The site on this target, an HPt domain-containing protein from Alphaproteobacteria, posed a problem of mixed chemistry. Its helices presented greasy side chains among acidic and other polar ones, so a binder had to cover nonpolar surface while accommodating charges and hydrogen-bonding groups close by.

The target sequence was: MIDWERVAELRSEIGADGFAEVVELFLDEVEAVVMAMGQKPGKLEDEMHFLKGSALNLGFRDFGAQCQKGEKLAAAGQASEVNLAEILNCYGASKEQFMTRLEEFTTAA

The starting design, a 67-residue minibinder, was: NSSEELRRLLLEILREALRAFRDFKNPEDRKEIFDYVKSIFLELIKESGSEEAEKYRKVFENFYKFQ

Predicted complex (target, then binder):
Amino acid sequence: MIDWERVAELRSEIGADGFAEVVELFLDEVEAVVMAMGQKPGKLEDEMHFLKGSALNLGFRDFGAQCQKGEKLAAAGQASEVNLAEILNCYGASKEQFMTRLEEFTTAA
Amino acid sequence: NSSEELRRLLLEILREALRAFRDFKNPEDRKEIFDYVKSIFLELIKESGSEEAEKYRKVFENFYKFQ
Repeated sequence: MIDWERVAELRSEIGADGFAEVVELFLDEVEAVVMAMGQKPGKLEDEMHFLKGSALNLGFRDFGAQCQKGEKLAAAGQASEVNLAEILNCYGASKEQFMTRLEEFTTAA
Repeated sequence: NSSEELRRLLLEILREALRAFRDFKNPEDRKEIFDYVKSIFLELIKESGSEEAEKYRKVFENFYKFQ
């Protein structure tokens, strides 16, 4: 579900001091899109692309893979085939697992 | 202090870059945004000499790589 090697890499890149703030920034922007996805006509491909890129950067591997699948469907004119409920559920599960262990990463310094 | 102010500026630049990528449809527009934002980070690094600005630039570049 989470690529913990990527999470550790991100923390190393930004440093302990900035890590929590960068994570919060990415999650704020991701959640804004997740909560509104599929509501704007013709925007689903762009929404999925943004979610995929943000997810992979944070190490949300499974959520990112589902967003990539949704992006491909939307790009092929099959936006109605995207399972938004499954994507939302995957995000929620991913965030829960990530936040459970986030304390471990923010206090390791 | 100026270090905290720099960090807030870097976060704001990163947030606006993420929002711009959300709104733009094609790779050419994303590349223009990438080049522009990268130039802002490079200027801040040069002005400040800050390792923190370099770290945020790297985070931004990695974000673009995943797009």

The first helix of the binder lay along target L25 and F26, with arginines reaching E21, D28 and E29, while its third helix ran from E13 and I14 to L56 and N57. In each round, a script made one or two swaps in the parent sequence, meaning the best design up to that point. All structures and outcomes were computed, with effects on binding inferred from modelled complexes rather than measured.

## Round 1: R15L and K55H

The pair R15L and K55H was predicted to bind far worse. Binder R15 had rested against target L25 and formed salt bridges with D28 and E29, while K55 in the third helix had touched E13 and I14. The variant could not be placed reliably on the target. Removing two positive charges from an acidic interface was a plausible cause, although neither swap was isolated.

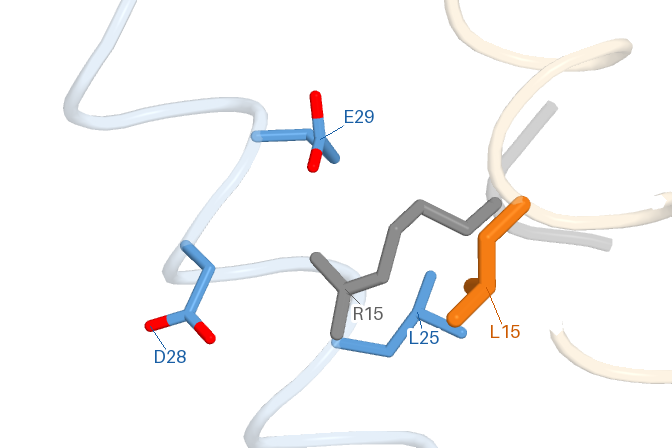
R15L laid onto the earlier design's pose near target L25, D28 and E29, with the old side chain gray, the new one orange and target residues blue. These views use one predicted model apiece and draw its polar contacts as dashes; the text goes by what most predictions agree on, which may be fewer bonds.

## Round 2: L11Y and F24Q

Together, L11Y and F24Q were predicted to be neutral. In the first helix, tyrosine met target E21 and L25 just as leucine had, suggesting room for a ring there. Binder loop position 24 made no lasting target contact with either side chain. The parent sequence was retained.

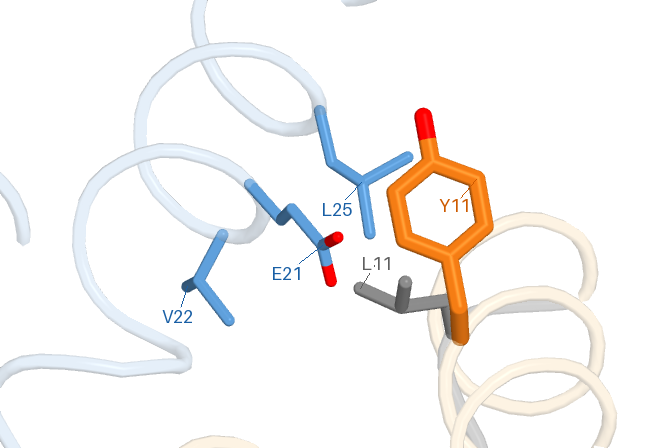
L11Y beside target E21, V22 and L25.

## Round 3: R22W

R22W was expected to give a weaker binder. Arginine, in the first helix, had lain against target V33 and F50. Tryptophan kept F50 but exchanged V33 for D46 and E47, and binder L18 lost contact with E29, although V59 gained F26. The rigid indole may have fitted less well than a flexible, charged chain in these partly acidic surroundings.

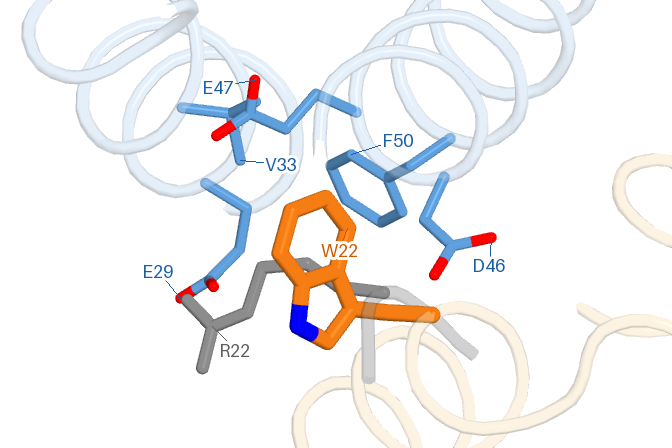
R22W with target E29, V33, D46, E47 and F50.

## Round 4: R19K and R30H

The variant carrying R19K and R30H was inferior by the score. Binder K19 still touched target E29 but lacked the salt bridge that arginine had made. In the second helix, H30 gave up the hydrogen bond to target H49. Both replacements were shorter and may have lacked the necessary reach, but their costs could not be separated.

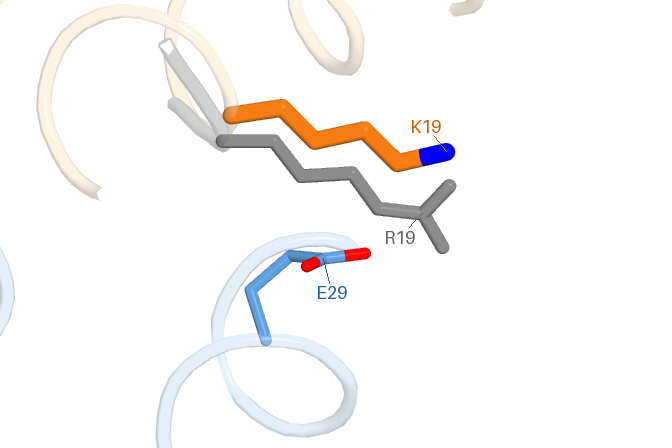
R19K next to target E29.

## Round 5: L18P

L18P was computed to be highly unfavorable. Binder L18 had sat against target L25, F26 and E29, and without it no dependable arrangement of the complex emerged. Proline has no backbone amide hydrogen to donate, so it probably disrupted the first helix as well as removing a central hydrophobic contact.

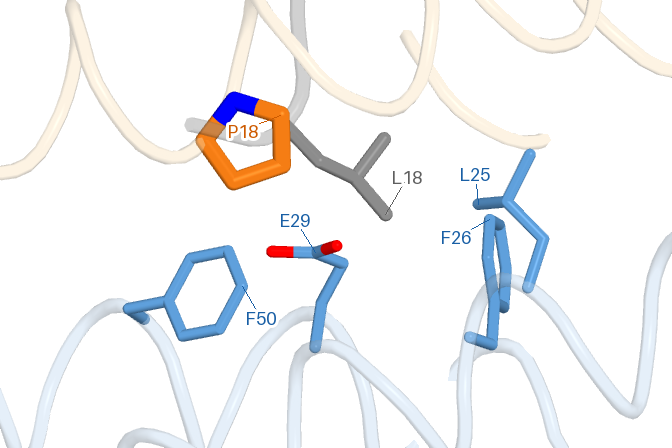
L18P laid onto the earlier design's pose, with target L25, F26, E29 and F50.

## Round 6: K25P

With K25P, the design was predicted to bind better. This binder loop lysine had touched target D46 but also lay close to the like charge of target K43. Proline kept the D46 contact without that charge; elsewhere, binder F63 gained N57 and K58 lost E13. Relief of repulsion, perhaps with a stiffer loop, could explain the gain. K25P entered the parent sequence.

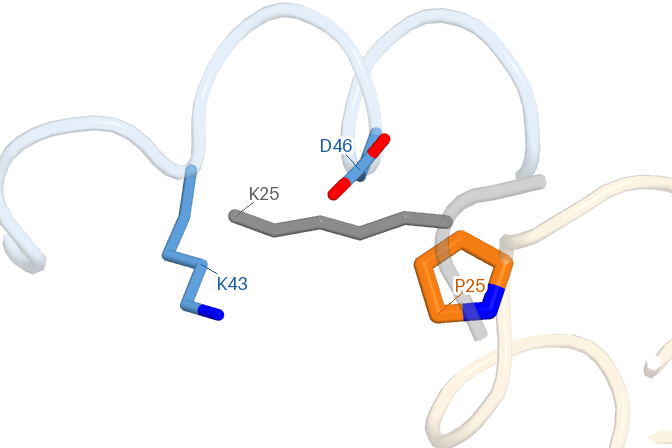
K25P near target K43 and D46.

## Round 7: F66S

F66S was predicted to be neutral. Near the end of the third helix, phenylalanine had covered target R6, G53, L56 and N57. Serine kept G53 and hydrogen-bonded to N57, while binder R30, V59 and F63 each lost a contact. The new bond may have offset the reduced coverage, or the ring may have contributed less than its size suggested. The swap was not kept.

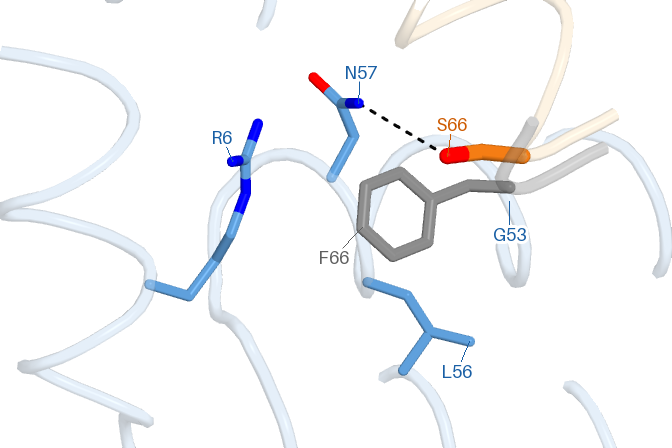
F66S with target R6, G53, L56 and N57.

## Round 8: L11M and K55L

Combining L11M with K55L was predicted to be deleterious. Binder M11 retained target E21 and L25 but lost V22. L55 still touched I14, yet binder Y56, V59 and F63 lost contacts with I14, L10 and N57, respectively, while V59 gained F26. The third helix may have been seated less well, although the responsible swap remained unknown.

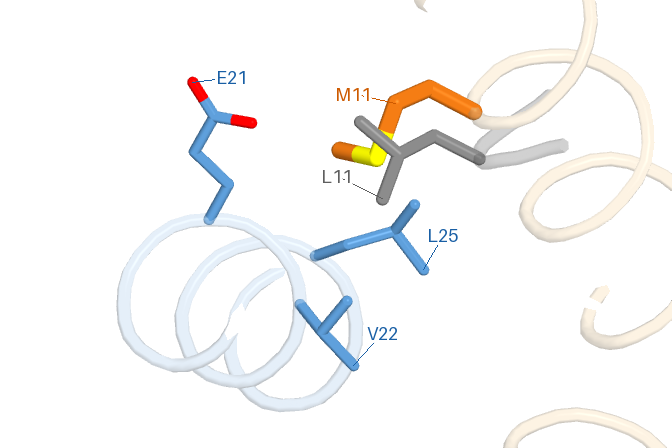
L11M beside target E21, V22 and L25.

## Round 9: R15A

R15A was predicted to bind worse. Binder A15 still reached target L25, but the salt bridges to D28 and E29 were gone, as were the contacts of binder L11 with L25 and F66 with R6. This single swap supported the inference from round 1 that a nonpolar side chain could not replace the charge pairing at this position.

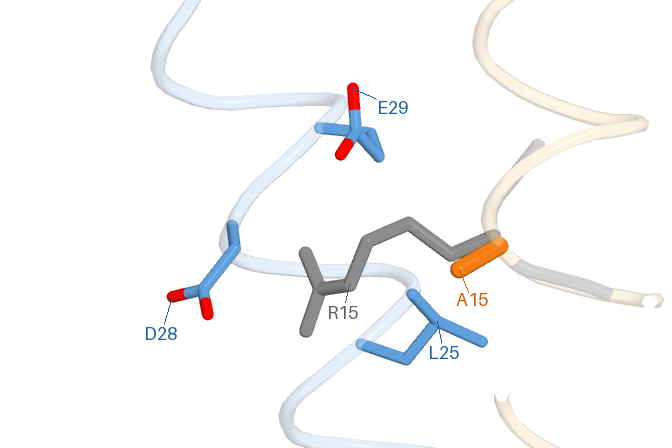
R15A facing target L25, D28 and E29.

## Round 10: F21E

F21E was computed to be unfavorable. Both side chains at this position in the first helix only grazed target F50, and contacts of binder V59 and F63 were rearranged, with gains as well as losses. These changes did not explain the result. The ring may have supported the binder's own fold, or the added acid may have been unwelcome near an acidic target.

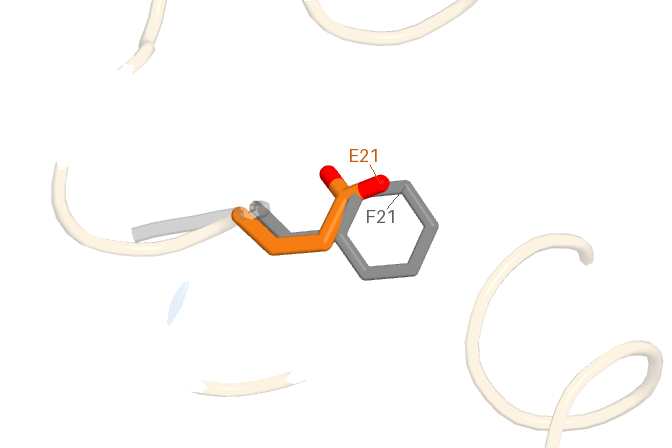
F21E, with no target residue close enough to be drawn.

## Round 11: F63Y and F66E

F63Y with F66E left predicted binding about the same. In the third helix, Y63 preserved the contacts with target F26, S54 and N57 and added a hydrogen bond to S54. Binder E66, in contrast, made no persistent contact where phenylalanine had spanned R6, G53, L56 and N57. A gain and a loss may have cancelled, and neither swap was carried forward.

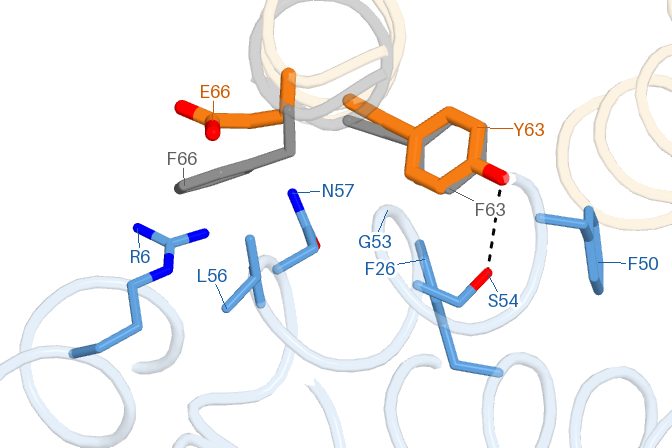
F63Y and F66E with target R6, F26, F50, G53, S54, L56 and N57.

## Round 12: N62L and F66E

N62L paired with F66E was expected to yield a weaker binder. Binder N62 had hydrogen-bonded to target E13, whereas leucine, lacking a polar group, merely brushed N57. E66 reached only G53 and N57, and binder L18 and R30 each lost a contact. Comparison with round 11 hinted that the E13 bond mattered, but the absence of Y63 could also have accounted for the difference.

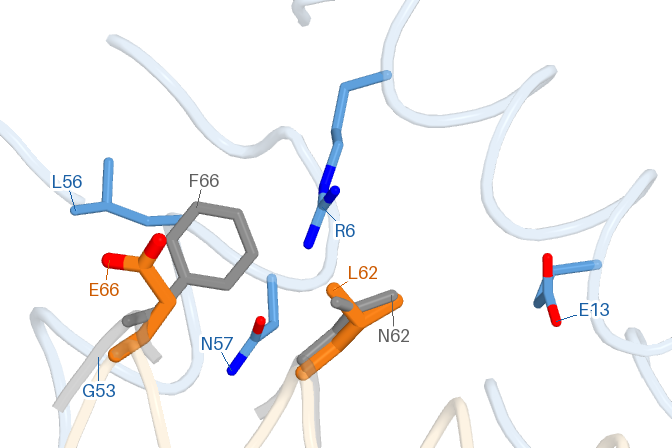
N62L and F66E with target R6, E13, G53, L56 and N57.

## Round 13: L11D and F66L

The swaps L11D and F66L were jointly predicted to be deleterious. Binder D11 surrendered the contacts with target E21, V22 and L25 and placed a negative charge close to E21. L66 retained only L56 and N57. Since even serine had been tolerated at position 66, the aspartate was the likelier cause, although it was not tested alone.

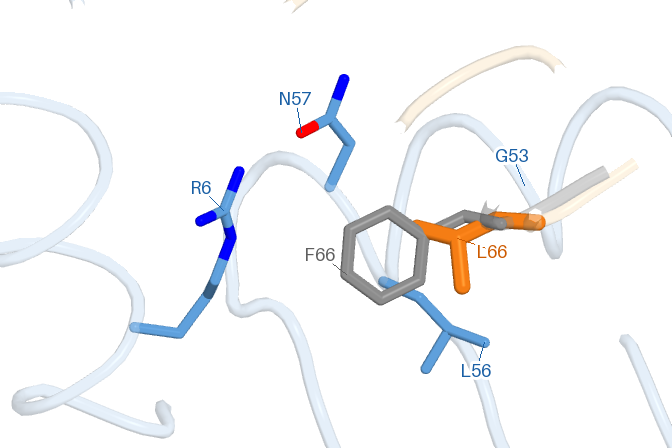
F66L against target R6, G53, L56 and N57.

## Round 14: L18M and F63Y

The combination of L18M and F63Y was superior by the score. Binder M18 kept target F26 and E29 while releasing L25. Y63 lost F26 but stayed against S54 and N57, again hydrogen-bonding to S54. The hydroxyl plausibly suited this polar patch, and flexible methionine may have adapted to the F26 surface, but neither could be credited alone. Both joined the parent sequence.

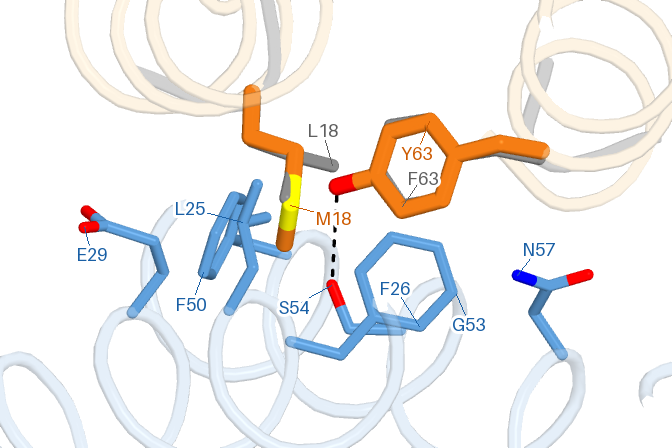
L18M and F63Y with target L25, F26, E29, F50, G53, S54 and N57.

## Round 15: R7K

R7K was predicted to be beneficial. Although binder R7, early in the first helix, had formed a salt bridge with target E21 in the starting design, it now only skimmed D17 and E21. Lysine lay against E21 and restored the bridge, while binder V59 gained F26 and N62 lay closer against E13. With charge unchanged, better geometry was the likely explanation. The swap was adopted.

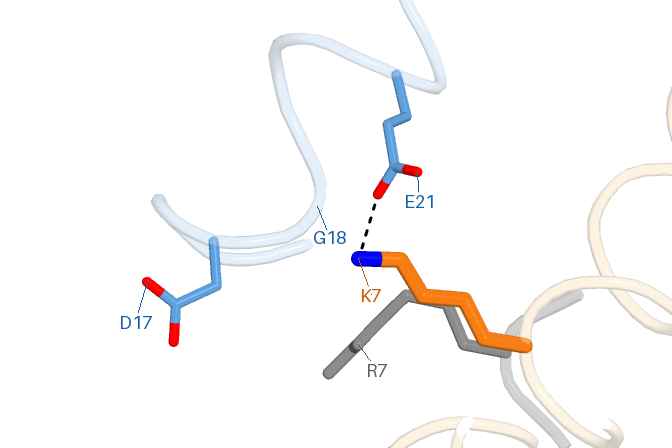
R7K near target D17, G18 and E21.

## Round 16: R30L and F66N

With R30L and F66N, the design was predicted to bind worse. Binder L30 lost both the hydrogen bond and the close contact with target H49. N66 touched G53 and hydrogen-bonded to N57 but abandoned R6 and L56, and binder N62 loosened against E13. One new bond apparently did not compensate for these combined losses.

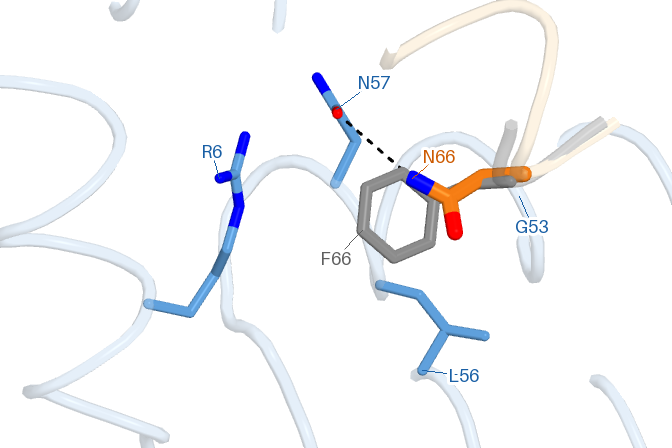
F66N with target R6, G53, L56 and N57.

## Round 17: R30L and N62S

R30L together with N62S was computed to be favorable. Binder L30 made only glancing contact with target H49, while the smaller S62 preserved the hydrogen bond to E13 with less surrounding contact. The contacts did not explain the gain, and neither swap was isolated. The result did indicate that the bond from position 30 to H49 was dispensable here. Both swaps passed into the parent sequence.

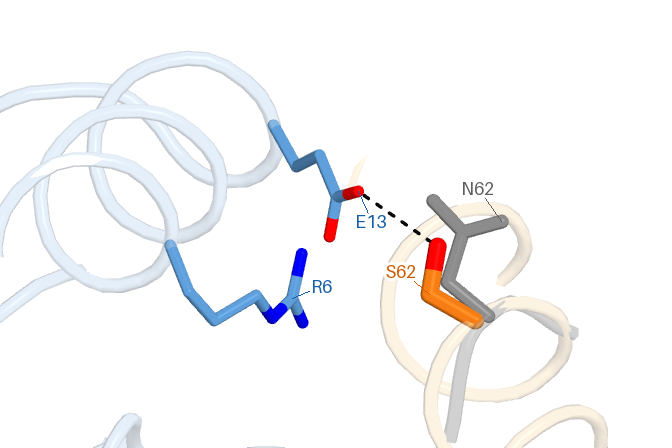
N62S beside target R6 and E13.

## Round 18: F66Y

F66Y was predicted to be neutral. Binder Y66 covered target R6, G53, L56 and N57, as phenylalanine had. Unlike the hydroxyl at position 63, this one formed no hydrogen bond to the target, which may be why it offered no advantage. Phenylalanine was retained.

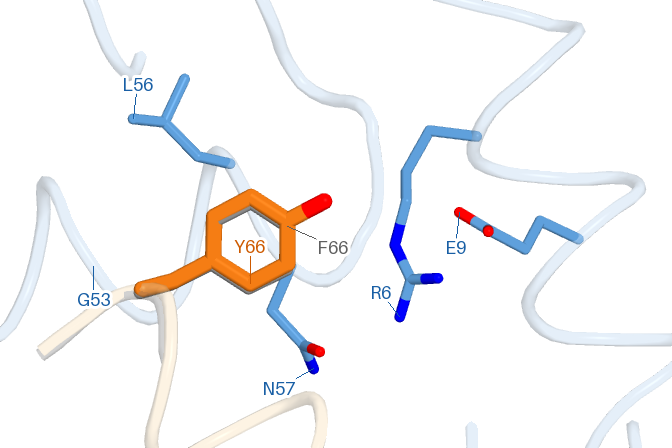
F66Y with target R6, E9, G53, L56 and N57.

## Round 19: K55R and F66Y

K55R with F66Y was about level with the parent sequence by the score. Binder R55 touched target I14 as lysine had, and Y66 again reproduced the phenylalanine contacts. Given round 18, the two long, positive side chains appeared interchangeable at position 55. Neither swap was kept.

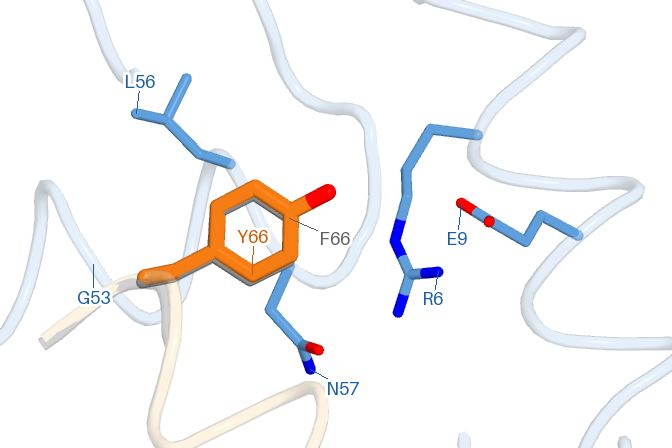
F66Y, from the variant with K55R, near target R6, E9, G53, L56 and N57.

## What the predictions favored

The best design overall came from round 17 and carried R7K, L18M, K25P, R30L, N62S and F63Y. It was predicted to bind far better than the starting design, through a confidently modelled interface.

Its sequence was: NSSEELKRLLLEILREAMRAFRDFPNPEDLKEIFDYVKSIFLELIKESGSEEAEKYRKVFESYYKFQ

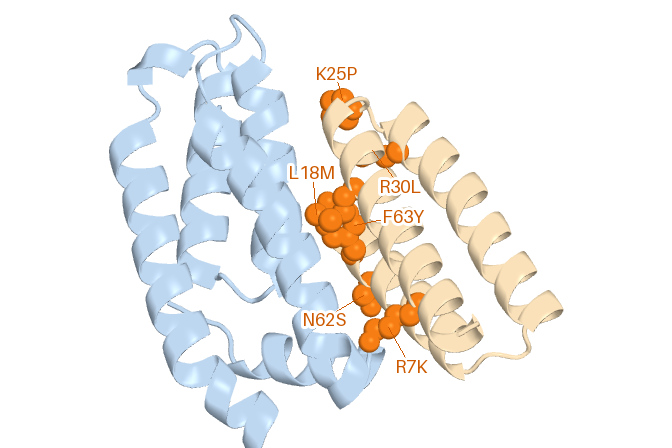
The final complex, with the target pale blue, the binder pale orange and side chains that differ from the start as orange spheres.

The predictions favored a nonpolar center bordered by positive charge. Binder L11, L14 and M18 covered target L25 and F26, while Y56 and V59 together covered L10, I14, V22 and F26. Along the acidic edge, the preferred residues were lysine at binder position 7 for E21 and arginines at 15 and 19 for E29. Arginine also suited position 22, against V33 and F50, and either lysine or arginine suited position 55, against I14.

Elsewhere, the models favored a small hydrogen-bond donor at binder position 62 for target E13, tyrosine at 63 for S54, and proline at loop position 25 in place of a positive charge near K43. Position 66 accepted either aromatic ring tested, or serine, and position 30 did not require arginine. The predictions argued against proline within the first helix, nonpolar replacements for R15, tryptophan at 22 and glutamate at 21. Less certainly, because the evidence came from paired swaps, they also disfavored an acid at position 11 and the loss of either the charge at 55 or the polar group at 62.